The target is RNA polymerase from Bacteroidota, possibly just one domain of it.

Target sequence: MRVVNISEEALLSGLKLGEETAFAKIYALHVKSIYAFVLKILKSPSISEDVVQEVFIKLWENAARIDTSTSIKPYVFTIARNLSLNIIRNAGREQWISDEIAAHAFDSAEDGLAFTQHRQTRQFLDHAIAQLPPKRREIYELCHGDGYTYKQAAQKLGIKDSTINSQMVKAIRSIKAYLIKNGALLLLFTLK

Starting minibinder: MTKEEYEFWIQARRLLLKFHPNLRQRIADNPGSGKNPADRRLLGAYRTAIDMATDKIEEYENQ

Structure prediction before any mutation:
Amino acid sequence: MRVVNISEEALLSGLKLGEETAFAKIYALHVKSIYAFVLKILKSPSISEDVVQEVFIKLWENAARIDTSTSIKPYVFTIARNLSLNIIRNAGREQWISDEIAAHAFDSAEDGLAFTQHRQTRQFLDHAIAQLPPKRREIYELCHGDGYTYKQAAQKLGIKDSTINSQMVKAIRSIKAYLIKNGALLLLFTLK
Amino acid sequence: MTKEEYEFWIQARRLLLKFHPNLRQRIADNPGSGKNPADRRLLGAYRTAIDMATDKIEEYENQ
């Protein structure tokens, strides 16, 4: 049995002619996968939604120049990858981590589950916090979650101010390392 | 259609509706582009996608 993908070629041809129906069908076919891919890289639902919009705008703007033999899916994923990595680079960080995240995100984006269930990037930060030893986590949550000063936290827990300070330095270092290792660079702006 | 497909169309329509006004503003803020027939087709393409999602949603809800 032979599978012929004539409809994809017709959709691309329609898109090149500016046909609105071709755009709508291409959007419906790929938005779920593109969102899942971008979310794996950026870890932010709202930023990922903005990138998805830009992907399809760029597809539309470039359509007349696309070779008719081009496969739509790899083409739109290339746009999504480049936009996402540019955002990571502008967030000021590890280029080698960005490339590794993009490769992993592509491998896992095909199921598109993230598009329909909306994962919160806060959960990634919560996982990083949950990796702290229980005492260190308690200190971190008092100071960052509940707004205690280091002196107030020391008084509440019955320990020295210097112990609070050293535990907070270690907590922030561990959370940063976790976020960097797992490609959640935009969440680093929340560590103050 | 399945409930999973229905939920897909709900989210697809939400995204399209979220960004259609933003797109209108981007075109208006870029002099020359707002008068280009291709720019108007892009707005129409978003409306067509919204209508398609709406039709799919109503298909499920009316069965």

All structures and outcomes here were computed rather than measured, with each effect on binding read from a predicted complex.

The first step, A45L/Y46Q, changed two neighbors on the binder's second helix. A45 had nestled against the target's E20, F23 and W60, and Y46 had leaned on F23. The variant was a poorer predicted binder than the start and could not be placed reliably on the target. Leucine may have crowded a tight spot, or glutamine may have been a weak substitute for an aromatic ring.

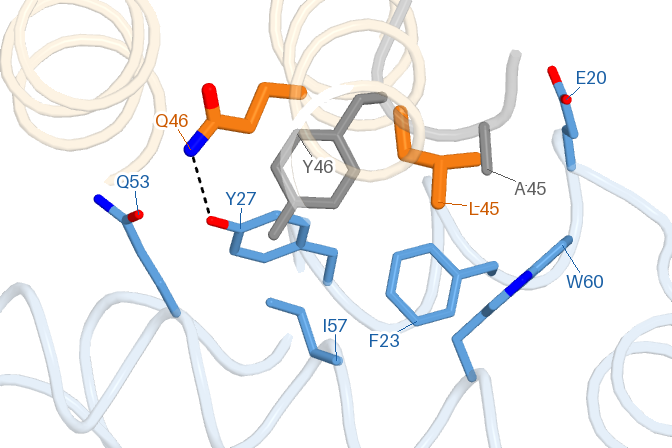
A45L/Y46Q near the target's E20, F23 and W60, with old side chains gray, new ones orange and target residues blue. Here and below, any dashes link polar atoms that lie close in one sampled model; the text goes by what most predictions agree on, which may be fewer bonds.

K18N, on the first helix, replaced a lysine that formed a salt bridge with the target's E49. This was predicted to diminish binding. The short, neutral asparagine hardly reached E49, and the binder's F19 traded its contacts with E49 and D50 for one with I57. This acidic patch probably favors a long, positive side chain.

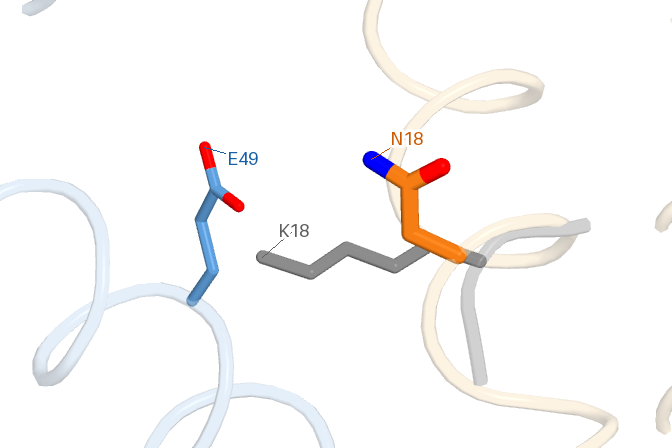
K18N beside the target's E49.

L15K/R26M altered a leucine resting on the target's E49 and an arginine paired with its E54. The result was a much poorer predicted binder, with no dependable model of the complex. Losing either a nonpolar surface or a charge pair could have been responsible.

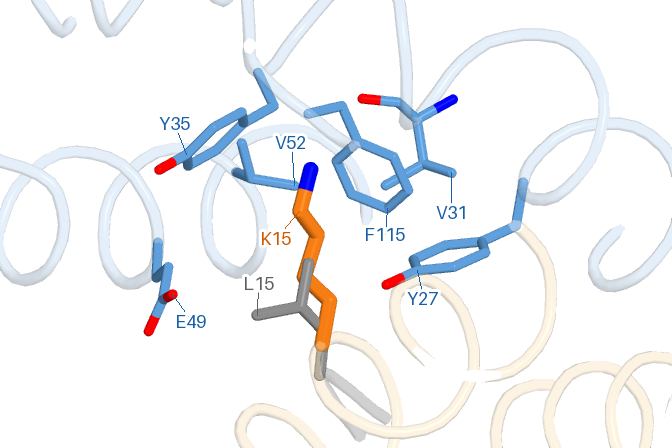
L15K laid onto the earlier pose, near the target's Y35, E49 and V52.

Q11W/A38K touched both helices. Q11 had lain against the target's F115, while A38 made a backbone hydrogen bond to W60. The pair was predicted to boost binding greatly and became the running best. W11 now covered the target's V31, K32 and Y35, and K38 lay along E61. A broad ring suits that largely nonpolar patch, and lysine suits an acidic neighbor, so either or both may have helped.

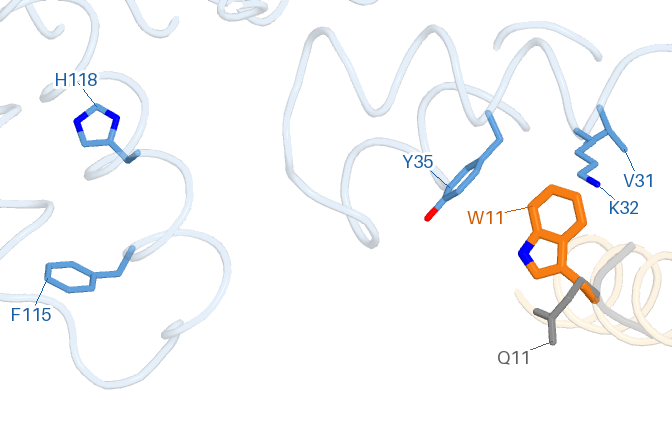
Q11W with the target's V31, K32, Y35 and F115.

Building on that design, F19M/R41H replaced a phenylalanine spanning the target's E49, D50 and Q53 and an arginine lying against W60. Predicted binding was sharply diminished. M19 kept only Q53, and H41 merely grazed E20 and W60. Both replacements covered less of the target, which likely loosened the fit.

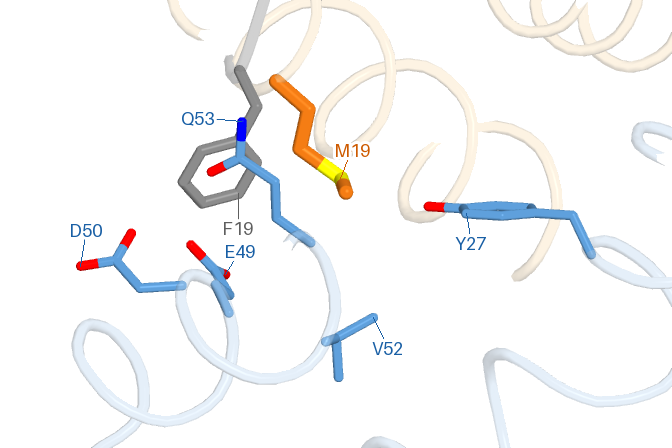
F19M near the target's E49, D50 and Q53.

A12K/A45L enlarged two binder alanines, one just brushing the target's Y27 and the other tucked against E20, F23 and W60. This made a far poorer predicted binder that found no convincing position on the target. A45L had now appeared in two such variants, hinting at limited room there, though it was never tested alone.

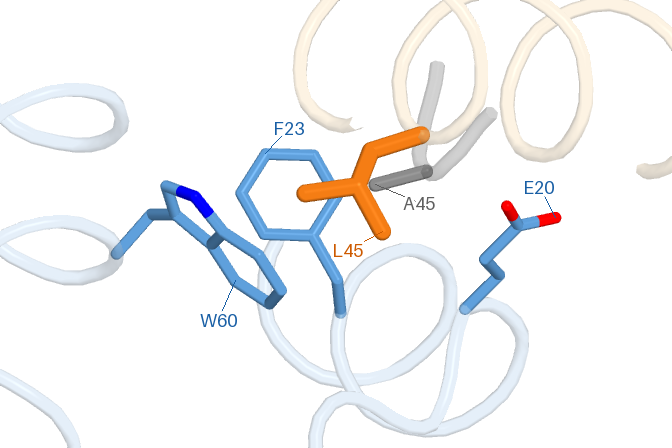
A45L against the target's E20, F23 and W60.

In W11F/L15K, the outgoing residues were the tryptophan on the target's V31, K32 and Y35 and the leucine on E49. The mutations were predicted to diminish binding considerably. Yet F11 kept all three partners, and K15 gained a salt bridge to E49 while touching V31 and Y35. The binder's F8 did lose A28 and V31, so a shift of the helix may have cost more than the new charge pair offered.

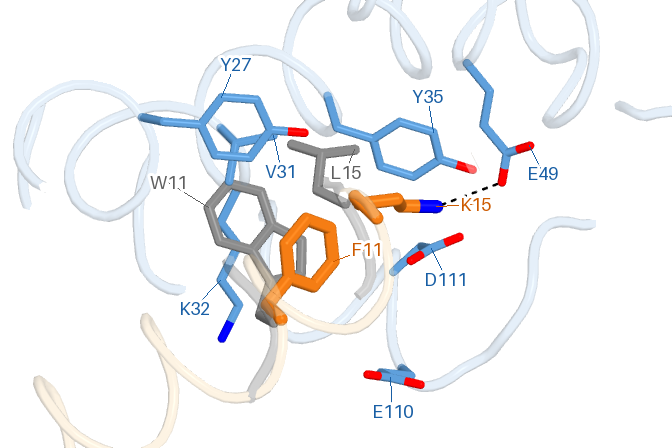
W11F/L15K near the target's V31, K32, Y35 and E49, with the old binder laid onto the new pose.

L16Y swapped a leucine that sat against the target's Y27. It gave a poorer predicted binder than the running best. Tyrosine still met Y27, and nearby contacts were reshuffled, with the binder's K18 gaining D50 as F19 lost it. The contacts do not clearly explain the drop.

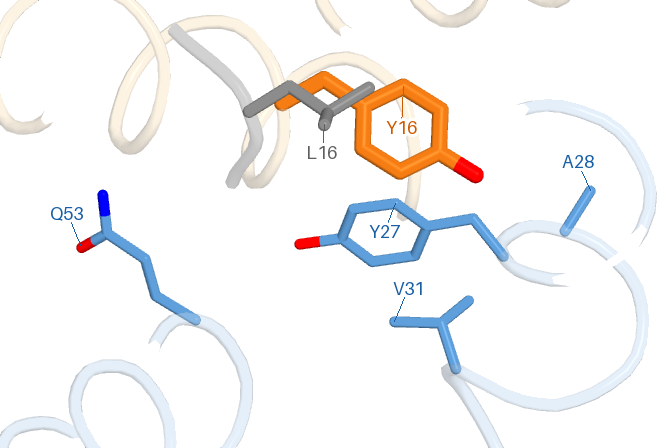
L16Y with the target's Y27, A28 and Q53.

L16V/R26L changed the same leucine on the target's Y27, along with R26, whose salt bridge went to E61 in the running best. Binding was predicted to diminish steeply, and the modelled placement was uncertain. Valine has less reach and favors helices less than leucine, while L26 cannot pair with an acid; either could have mattered.

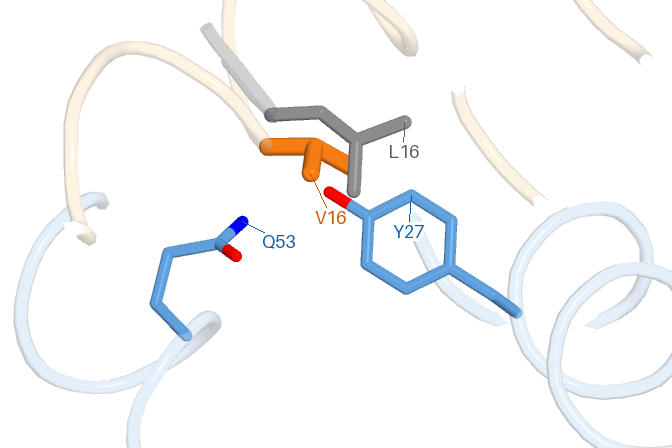
L16V laid onto the earlier pose, beside the target's Y27 and Q53.

L16Q/L42R made two leucines polar, one on the target's Y27 and one on I57 and W60. The design was a much poorer predicted binder. Q16 stayed on Y27, but R42 left its hydrophobic partners for a salt bridge with E61. That charge pair was plausibly poor compensation for the nonpolar packing given up.

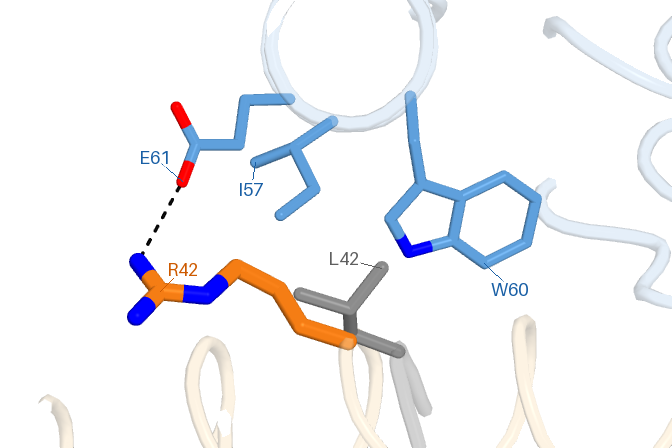
L42R near the target's I57, W60 and E61.

Next came L15Q/L42I, at the leucine on the target's E49 and again the one on I57 and W60. Together they were predicted to diminish binding. Q15 held E49 and added a backbone hydrogen bond to Q53, but I42 lost W60, and the binder's F19 came away from E49, D50 and Q53. The lost packing probably outweighed the added hydrogen bonding.

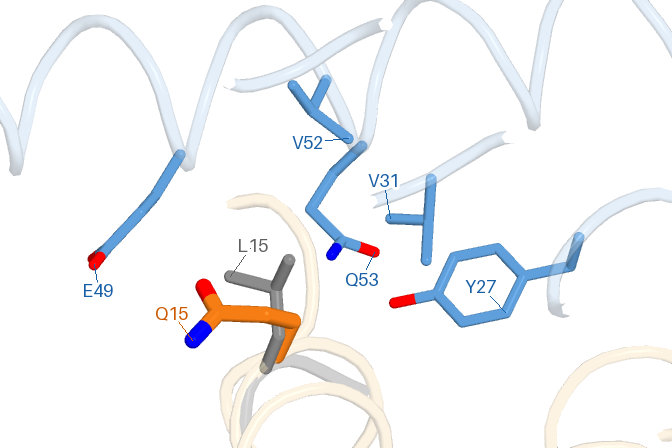
L15Q with the target's E49, V52 and Q53.

A49W put a tryptophan where the binder's alanine had faced the target's A24. This single mutation produced a far poorer predicted binder, without a trustworthy bound arrangement. Two alanines in contact imply closely spaced backbones, which likely left no room for so large a ring.

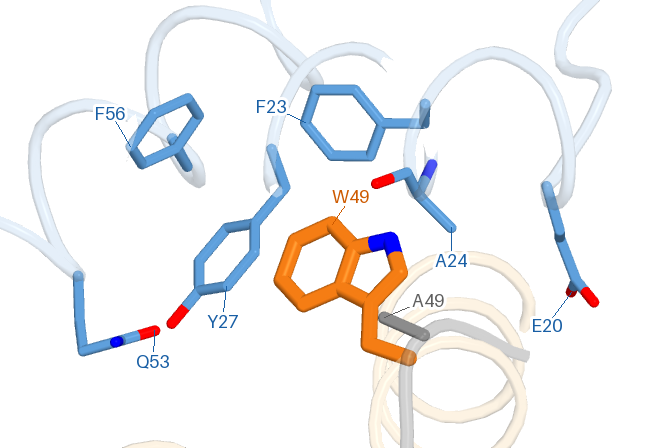
A49W near the target's F23, A24 and Y27.

F8Y/M52L modified a phenylalanine on the target's A28, V31 and K32 and a methionine on A24 and K25. The variant was a poorer predicted binder. Y8 exchanged its packing on A28 for a hydrogen bond to that residue's backbone, and L52 reached only A24. Both mutations look conservative, but each gave up a packing partner, which may account for the decline.

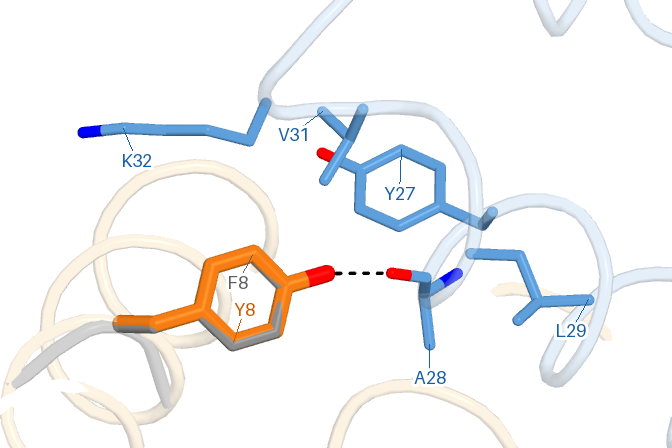
F8Y by the target's A28, V31 and K32, with the old binder laid onto the new pose.

L15A/R26M removed the leucine on the target's E49 and the arginine paired with E61. This was predicted to diminish binding substantially. A15 only skimmed Q53, M26 had no consistent partner, and the binder's F8, W11 and F19 each lost a contact. The first helix seems to have sat less snugly.

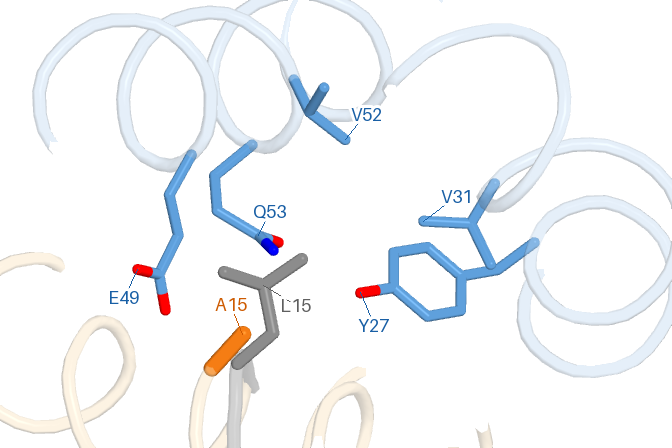
L15A near the target's E49, V52 and Q53.

F8I/L16Q replaced the ring on the target's A28, V31 and K32 and the leucine on Y27. The outcome was a much poorer predicted binder whose position on the target remained unresolved. Shrinking one hydrophobic residue and making another polar may have left the first helix too little to grip with.

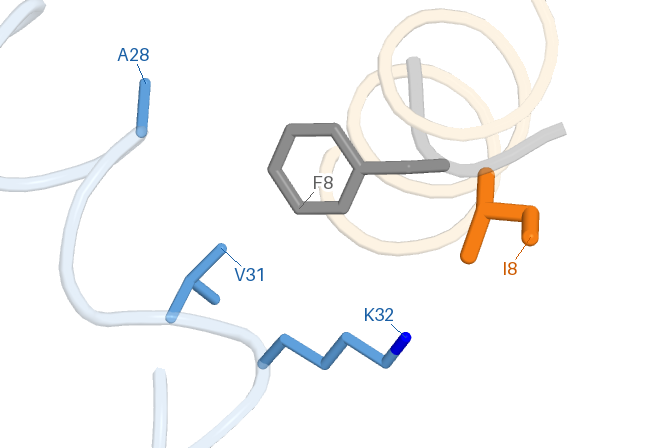
F8I laid onto the earlier pose, with the target's A28, V31 and K32.

A45G/M52E changed the alanine against the target's E20, F23 and W60 and the methionine on A24 and K25. The pair was predicted to diminish binding. Both new residues made only glancing contact, and the binder's L42 lost I57. Glycine removes a methyl group and tends to destabilize helices, while glutamate is a poor match for A24, so both could have contributed.

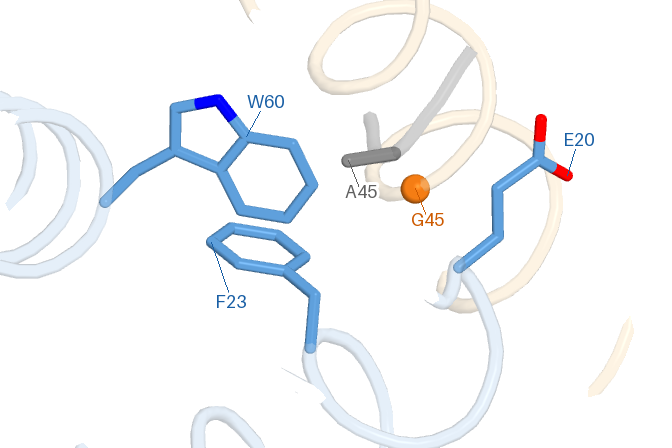
A45G beside the target's E20, F23 and W60.

A12S/T48I altered the alanine brushing the target's Y27 and a threonine that touched T21 and hydrogen-bonded to E20. This was a better predicted binder and took over as the running best. S12 made only light contact with Y27 and V31, while I48 pressed on E20 and A24, and the binder's L42 picked up F23. Added nonpolar packing along the second helix is a plausible cause, though the two mutations were not separated.

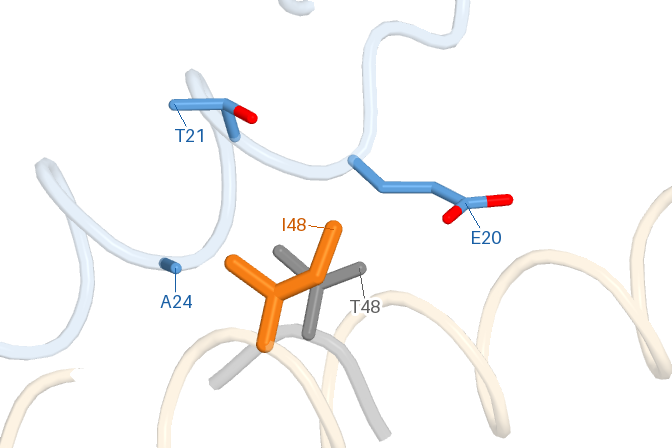
T48I with the target's E20, T21 and A24.

F19W enlarged a phenylalanine that by then rested only on the target's Q53. It was predicted to boost binding and was carried forward. W19 spread across Y27, V52, Q53 and F56, hydrogen-bonded to the backbone of E49 and made a backbone hydrogen bond with Q53. The binder's S12 also gained hydrogen bonds to Y27. Tryptophan likely suited this site because it offers both a wide nonpolar face and a ring NH that can donate a hydrogen bond.

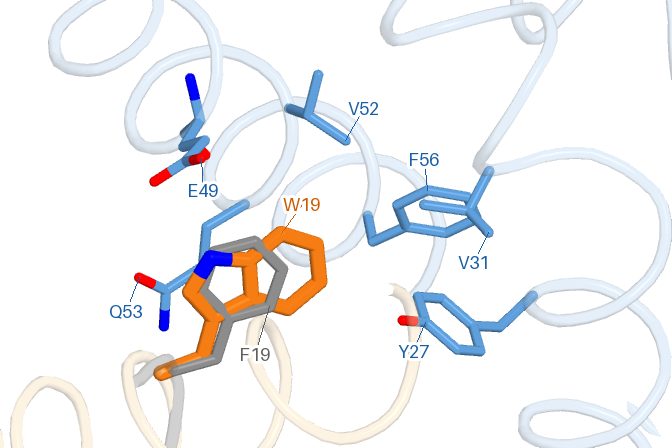
F19W among the target's Y27, E49, V52, Q53 and F56.

The best design overall combined Q11W, A12S, F19W, A38K and T48I. It was a far better predicted binder than the start, with a confidently modelled interface.

Final sequence: MTKEEYEFWIWSRRLLLKWHPNLRQRIADNPGSGKNPKDRRLLGAYRIAIDMATDKIEEYENQ

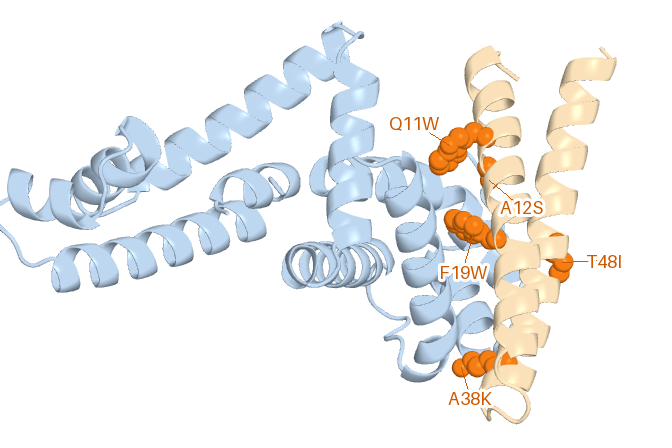
The final complex, with the target pale blue, the binder pale orange and side chains that differ from the start as orange spheres.

For this target, the predictions favor large aromatics on the binder's first helix: F8 and W11 over the target's V31 and K32, and W19 against Y27, V52, Q53 and F56. Leucines at binder positions 15 and 16 fill in between them, and no replacement tried there improved a design. On the second helix, the models favor nonpolar L42, I48 and M52 along the target's face formed by F23, A24, I57 and W60, with small alanines at binder positions 45 and 49 where space appears tight.

Long, positive side chains complement the target's acids, with the binder's R14 and K18 at E49, R26 at E54, K35 and K38 at E61, and R41 at E20. The predictions argue against bulk at binder position 49, a short neutral residue at 18, and trading hydrophobic packing for a new salt bridge or hydrogen bond. The clearest support comes from the single mutations at binder positions 16, 18, 19 and 49, while the other preferences rest on paired mutations or modelled contacts.